Side-chain swaps in a minibinder against the phosphocarrier protein HPr

The site on bacterial HPr posed a problem of mixed chemistry. Its helices presented alanine, valine, isoleucine and leucine side chains, with arginines alongside and a polar loop nearby. A binder had to cover the nonpolar surface without leaving the neighbouring polar groups short of partners.

The target sequence was: MVTREVTIVNRLGLHARAAAKFVRLASQHAATVRVARGARELDGKSILGLLLLGAASGSTIVIRAEGVDAEHAVESLAALVAEGFGES

The starting minibinder, 76 residues long, was: MLREVLDVVNDLLDDLPKVMLSMLREVADAMGDARVNRGVDEARRMYRGADPHDYSGVVREARRVVRMAKEILANQ

A model of the two together, with the target as the first chain:
């Protein structure tokens, strides 16, 4: 199991387009992916799950992955989050 | 929220039909509308039977479902 804490940096946070980019990338990996904010933990491959997480700009989320490619999954997803999903 | 997901699905359906159909399934479940659910079921069935080199029929059906879902949401 691989765990990484990351901060949302784009102005709109984890809104629909950003969440879709996350889901696309997560779904390219065999590993299971979970995303947590505070006490709430949801499926990182679910678009509605991610939107319900409600992660605004400045929020900290935890990415957790398990599987053969878990480390690559977490590294890739953390990078996507760190670059603000390609948004300002 | 559901409308924004439908917009994203519509934008990316040609490139990533499997993932986009999965997102569309989630929207359909949340809406609970029988027509949208039937449409998503049909599109996913078509996906399972499609030639992997030609998803054009699947994409066309899924776009029809997206349009119907948007219309239903707009009337609420």
């Amino acid at each position: 199991m691989v765990t990484r804490e990351v901060t949302i940096v784009n102005r709109l946070g984890l809104h629909a387009r950003a969440a879709a980019k996350f889901v696309r990338l997560a779904s390219q990996h065999a590993a299971t992916v979970r995303v947590a904010r505070g006490a709430r933990e949801l499926d990182g491959k679910s678009i509605l799950g991610l939107l319900l997480l409600g992660a605004a700009s400045g929020s900290t989320i935890v990415i957790r992955a398990e599987g053969v490619d878990a480390e690559h999954a977490v590294e890739s997803l953390a990078a996507l989050v760190a670059e603000g999903f390609g948004e300002s | 929220m559901l409308r924004e997901v439908l917009d994203v699905v519509n934008d990316l359906l040609d490139d990533l039909p499997k993932v986009m159909l999965s997102m569309l399934r989630e929207v359909a479940d949340a809406m609970g509308d029988a027509r949208v659910n039937r449409g998503v079921d049909e599109a996913r069935r078509m996906y399972r039977g499609a030639d992997p080199h030609d998803y054009s029929g699947v994409v066309r059906e899924a776009r029809r479902v997206v349009r119907m879902a948007k219309e239903i949401l707009a009337n609420q």

All structures were computed, and each change in binding reflects how a structure prediction model rated that variant's interface, with nothing measured.

At the start, the binder's Met1, Leu2 and Val5 lay against target Leu51, Leu48 and Ile47, respectively. Its first helix also set Glu4 on target Ala16 and Val8 on Arg17 and Ala20, while binder Asp11 formed a salt bridge with Arg17. Leu16, in a binder loop, met target Arg24, and the binder's second helix contributed Met23 and Glu26. Each step made one swap in the incumbent, the best design up to that point, and was judged against it.

1. E26N sent computed binding sharply down. In the binder's second helix, Glu26 had hydrogen-bonded to target Ser46 and to the backbone of Ile47 and Leu48, while resting against all three. With asparagine, the binder could not be placed with confidence. A shorter, neutral amide probably could not stand in for a carboxylate that reached the backbone NH groups at the start of a target helix. The starting design remained the incumbent.

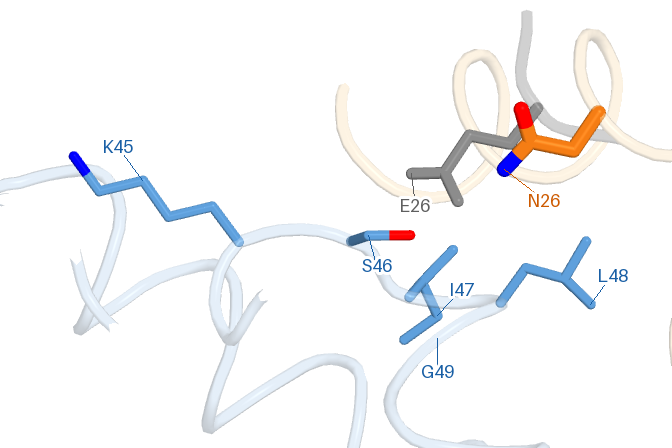
E26N beside target Lys45, Ser46, Ile47, Leu48 and Gly49, with the old side chain in gray, the new one in orange and target residues in blue. Only one of the repeated predictions is pictured each time, with dashes for its possible hydrogen bonds; the discussion ignores those that don't recur across predictions.

2. For M23F, the predicted effect was positive. Met23, on the binder's second helix, had lain against target Ala20, Val23 and Ile47, and phenylalanine kept the same partners. Elsewhere, binder Met1 picked up target Leu48. The flat, rigid ring likely filled this nonpolar patch more fully than the flexible methionine had. This variant became the incumbent.

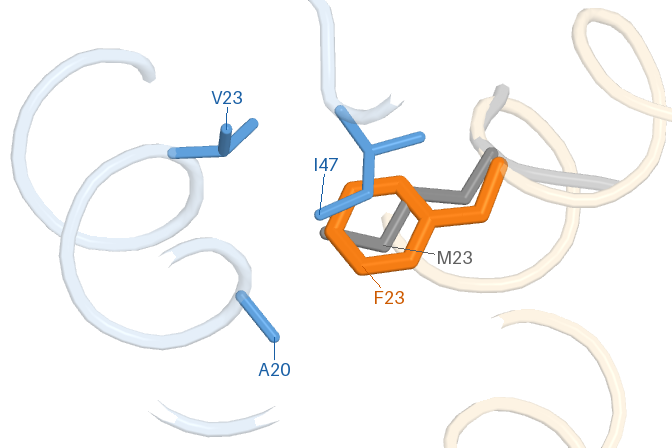
M23F with target Ala20, Val23 and Ile47.

3. F23L was expected to hurt badly. The ring had spanned target Ala20, Val23 and Ile47, whereas the leucine variant gave no reliable model of the complex. Leucine is also hydrophobic, but shorter and branched, which suggested that reach and shape mattered here as well as greasiness. Phe23 stayed.

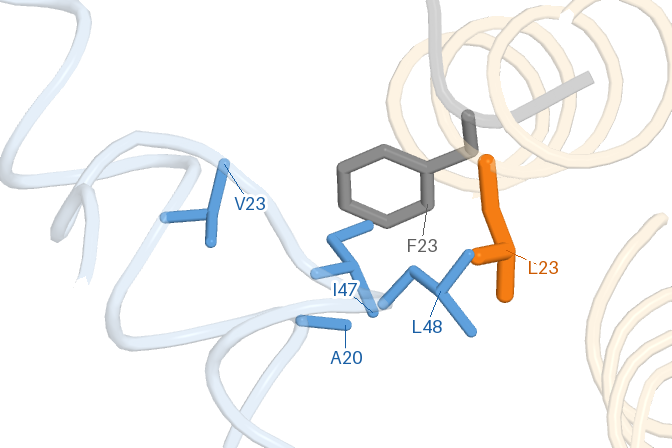
F23L among target Ala20, Val23, Ile47 and Leu48.

4. F23W also had a strongly negative predicted effect. Phenylalanine's fit against target Ala20, Val23 and Ile47 gave way to a complex too uncertain to interpret. Aromatic character alone did not seem to suffice, and the indole was probably too large for the space between the target helices. The swap was dropped.

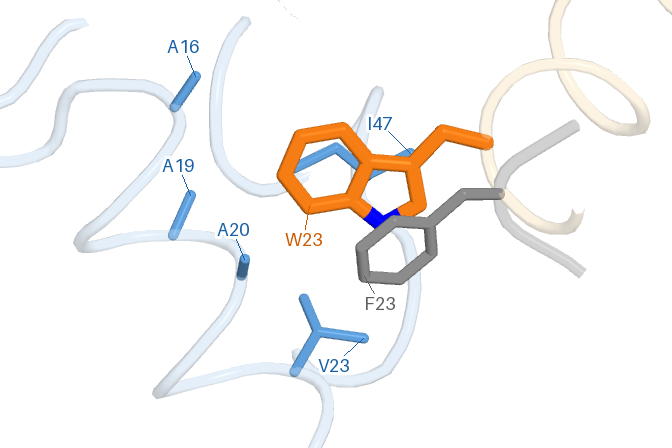
F23W near target Ala16, Ala19, Ala20, Val23 and Ile47.

5. With M1Y, computed binding went down. In the incumbent, the binder's N-terminal methionine lay across target Leu48, Leu51 and Leu52. Tyrosine held on to Leu51 and Leu52 but lost Leu48, perhaps because a stiff ring followed this leucine cluster less closely than a flexible chain did. Met1 was retained.

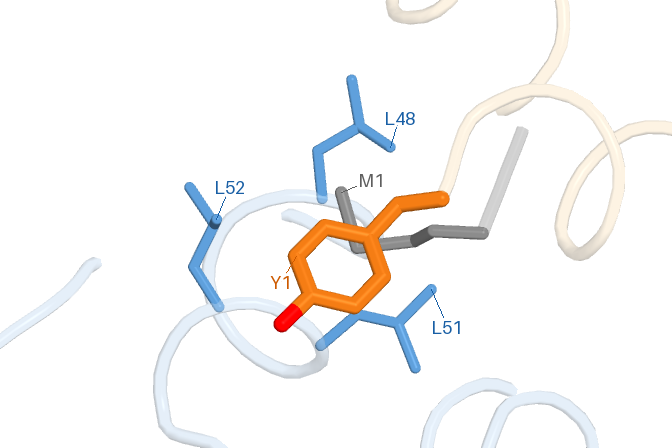
M1Y with target Leu48, Leu51 and Leu52.

6. L13P raised computed binding by a large margin. Neither leucine nor proline made a lasting contact with HPr from this binder loop position, but target Arg24 exchanged binder Leu16 for Val19 as a packing partner. Proline restricts the backbone and may have settled the loop so that the helices sat better, although the contacts alone did not explain so large a gain. The new incumbent carried Pro13 and Phe23.

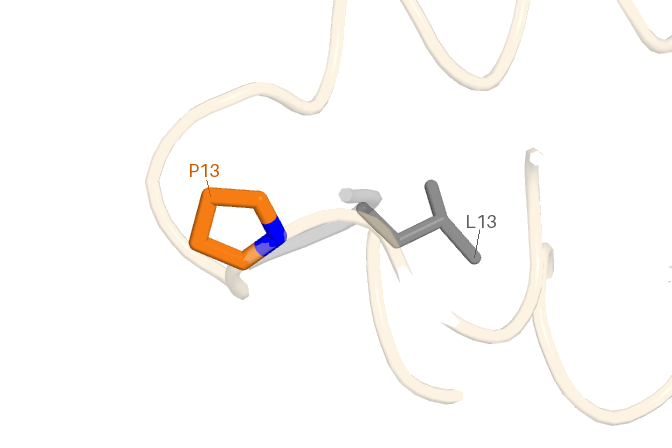
L13P, with the old binder laid onto the new pose and no target residue close enough to be drawn.

7. The predicted effect of V27M was strongly negative. Val27, on the binder's second helix, had only grazed target Leu48, and methionine found no consistent partner on HPr. So small a loss of contact hardly accounted for the result. The longer chain may instead have disturbed the binder's own packing next to Glu26. The incumbent kept its valine.

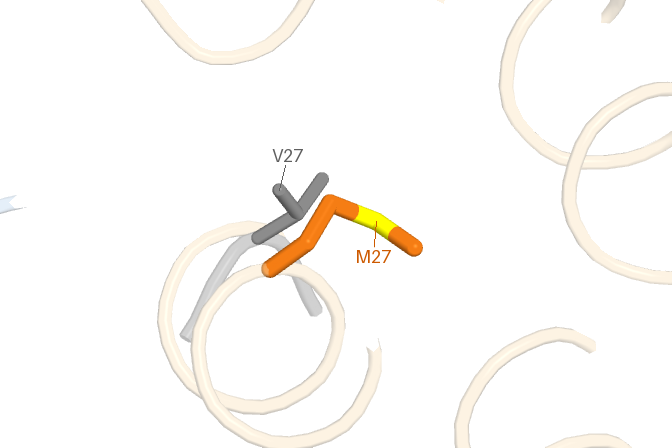
V27M, with no target residue near enough to be shown.

8. F23L, now tried with Pro13 in place, again drove computed binding far down. Phe23 had still covered target Ala20, Val23 and Ile47, and leucine once more left the binder without a trustworthy placement. Whatever the proline contributed, it did not compensate for losing the ring, and the incumbent stood.

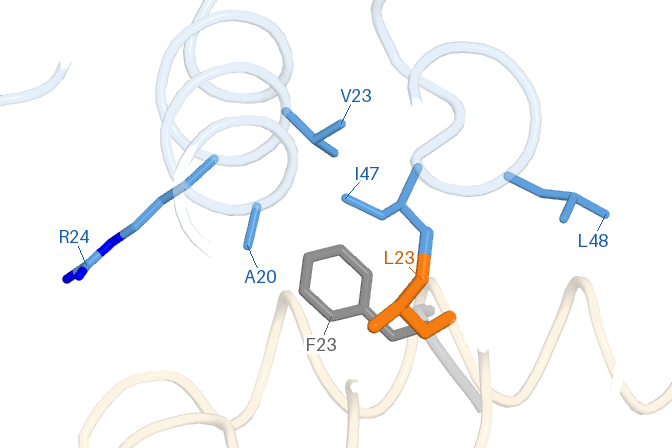
F23L with target Ala20, Val23, Arg24, Ile47 and Leu48.

9. L16E left computed binding essentially unchanged. By this point Leu16, in the binder loop, only brushed target Arg24. Glutamate might in principle have paired with that arginine, but it formed no persistent contact with the target. Little appeared to be lost or gained, and the swap was not carried forward.

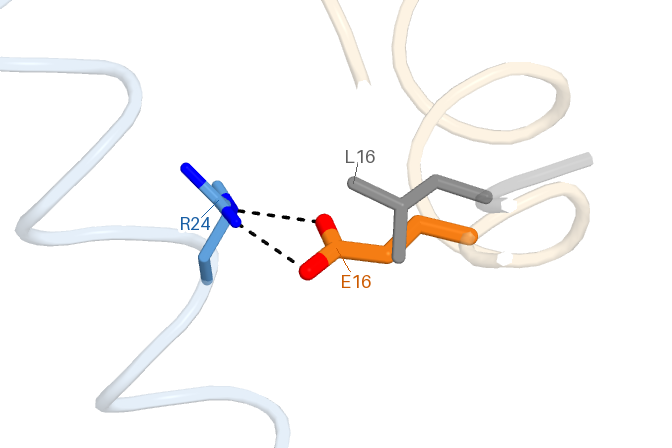
L16E near target Arg24.

10. E26W was expected to hurt severely. Glu26 had kept its hydrogen bonds to target Ser46 and the backbone of Ile47 and Leu48, and the tryptophan variant had no dependable bound arrangement. A bulky indole cannot accept those bonds as a carboxylate does. Together with the asparagine result, this pointed to a specific polar requirement, and Glu26 stayed.

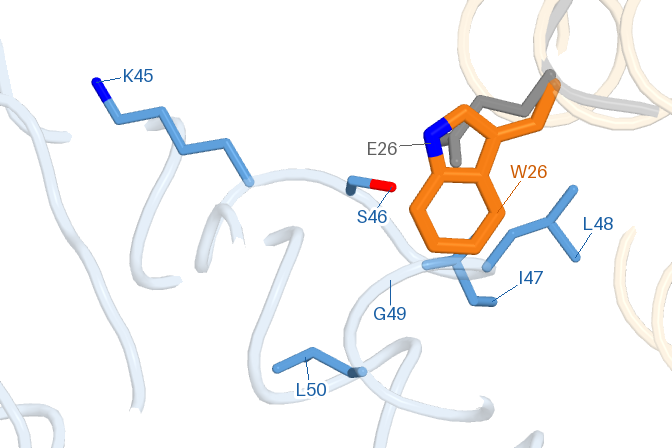
E26W, with the variant laid onto the earlier design's pose, beside target Lys45, Ser46, Ile47, Leu48, Gly49 and Leu50.

11. Computed binding fell steeply with F23V. Where phenylalanine had linked target Ala20 and Val23 on one helix to Ile47 on another, valine left the binder's position unresolved. Its short, branched side chain presumably could not cover that distance, much as leucine's could not. The incumbent was unchanged.

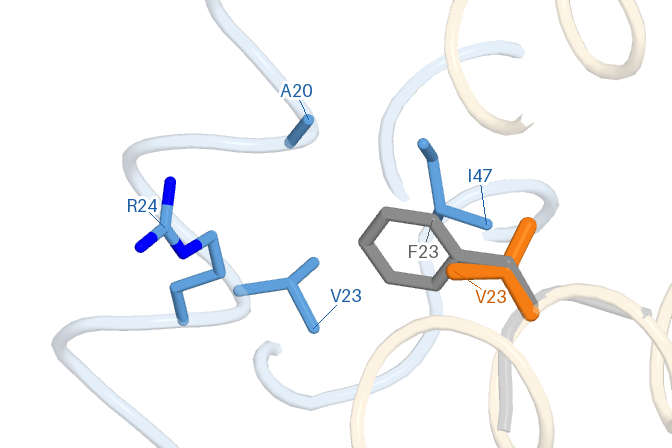
F23V, with the variant laid onto the earlier design's pose, near target Ala20, Val23, Arg24 and Ile47.

12. M1E had a negative predicted effect. Methionine's packing against target Leu48, Leu51 and Leu52 dwindled to glancing contact with each. Glutamate is of similar length, but its charged tip favors water and was probably a poor match for a surface of leucines. Met1 remained.

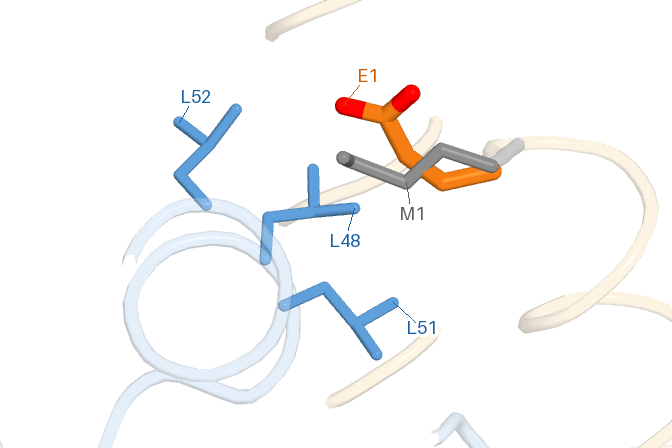
M1E beside target Leu48, Leu51 and Leu52.

13. L2V was expected neither to help nor to hurt appreciably. Leu2, at the start of the binder's first helix, had rested on target Leu48, and the shorter valine lost that contact. Binder Val5 took up contact with Leu48, however, which may have offset the loss. The incumbent kept Leu2.

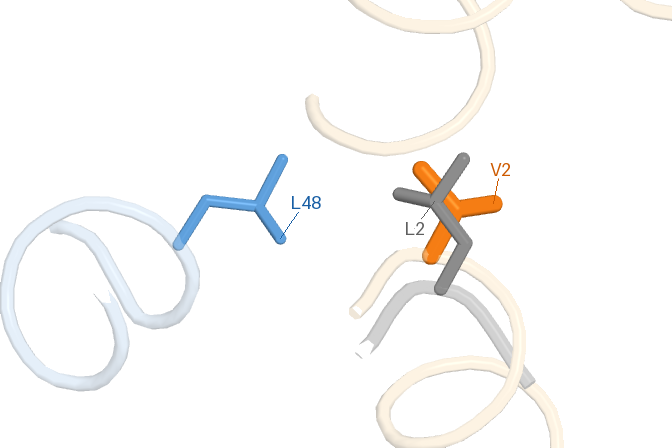
L2V with target Leu48.

14. M1N brought a large drop in computed binding. Of methionine's partners, target Leu48, Leu51 and Leu52, asparagine retained only a faint touch on Leu51. Being both polar and short, it probably left the leucine cluster more exposed than either glutamate or tyrosine had, consistent with its larger penalty. It was discarded.

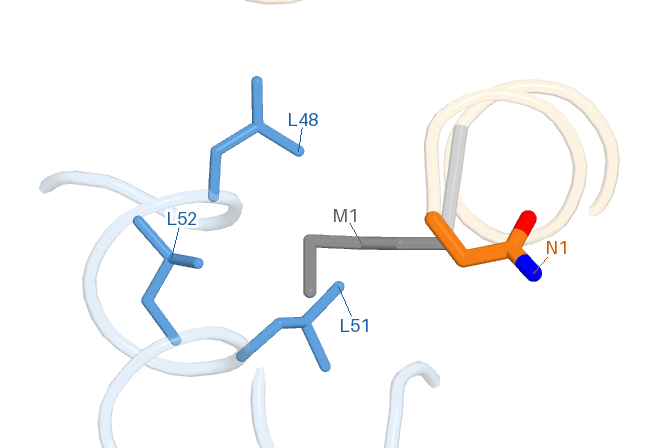
M1N near target Leu48, Leu51 and Leu52.

15. For L16W, the predicted effect was large and negative. Tryptophan lay against target Arg24, which leucine had only skimmed, so the contacts did not explain the decline. Since glutamate had been tolerated here, the loss of leucine was an unlikely cause, and the indole's bulk may have strained the loop or shifted the binder. Leu16 stayed.

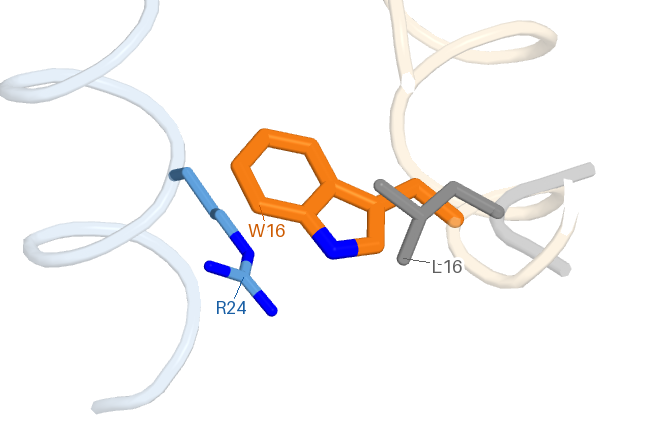
L16W beside target Arg24.

16. F23M, a return to the starting residue, lowered computed binding greatly. Methionine still reached target Ala20, Val23 and Ile47, and binder Leu16 regained its packing against target Arg24. As in step 2, the partners of position 23 were the same for both residues, so phenylalanine's advantage probably lay in how snugly it fitted them. The incumbent held.

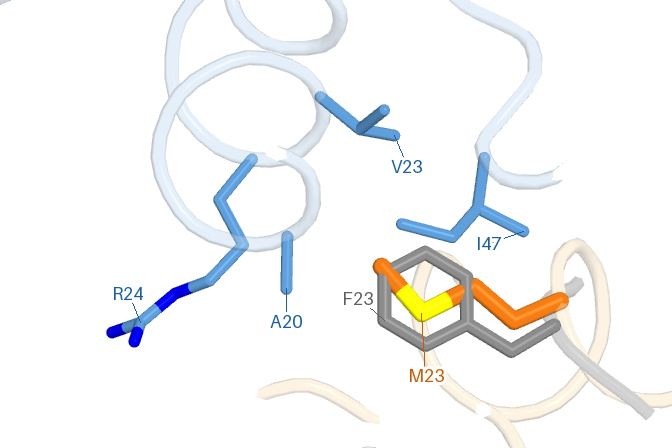
F23M among target Ala20, Val23, Arg24 and Ile47.

17. V19L was expected to help. On the binder's second helix, leucine lay against target Arg24 as valine had, and binder Leu16 came back into firm contact with the same residue. The two leucines may together have covered more of the arginine's aliphatic stem, and leucine also generally suits a helix better than valine does. The swap was kept.

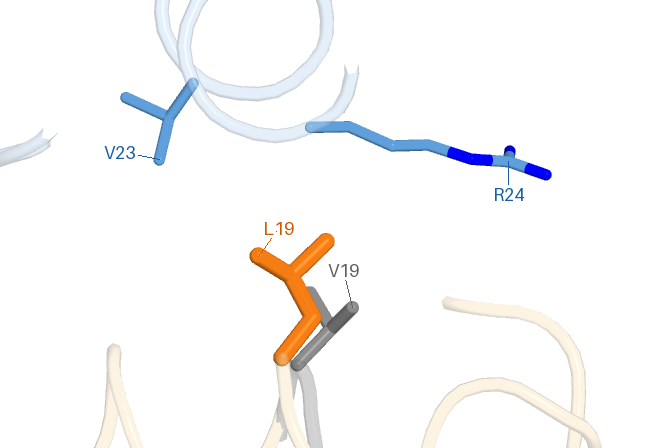
V19L with target Val23 and Arg24.

The best design overall combined L13P, V19L and M23F. Its modelled interface was confident, and its predicted binding was far better than that of the start.

Its sequence was: MLREVLDVVNDLPDDLPKLMLSFLREVADAMGDARVNRGVDEARRMYRGADPHDYSGVVREARRVVRMAKEILANQ

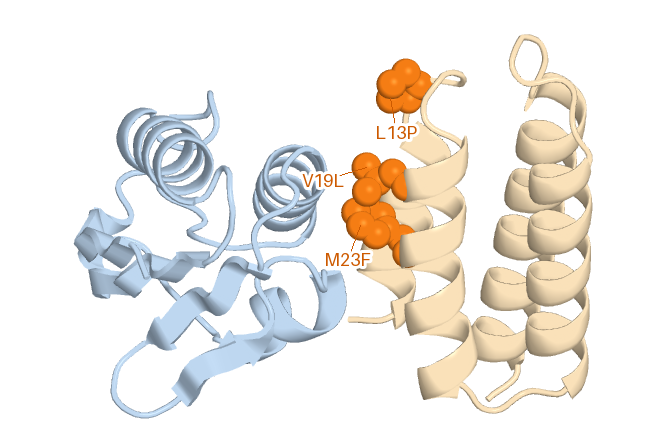
The whole final complex, with HPr in pale blue, the binder in pale orange and the changed side chains Pro13, Leu19 and Phe23 as orange spheres.

For this face of HPr, the predictions favored two anchors on the binder's second helix. Position 23 called for phenylalanine against target Ala20, Val23 and Ile47, with methionine a weaker fit and leucine, valine and tryptophan all to be avoided. Position 26 called for glutamate to hydrogen-bond with target Ser46 and the backbone of Ile47 and Leu48, a role that neither asparagine nor tryptophan filled. At position 1, flexible, nonpolar methionine suited target Leu48, Leu51 and Leu52 better than the aromatic or polar alternatives tried.

Around that core, the predictions favored proline at binder position 13, despite its lack of steady target contact, and leucine at 19 against target Arg24. The salt bridge from binder Asp11 to target Arg17 was present in both the starting and final designs, but no swap tested it. The binder's edges allowed some freedom, tolerating valine at 2 and glutamate at 16. Added bulk at 16 or 27, as tryptophan and methionine respectively, was predicted to be costly, even where it made a closer contact.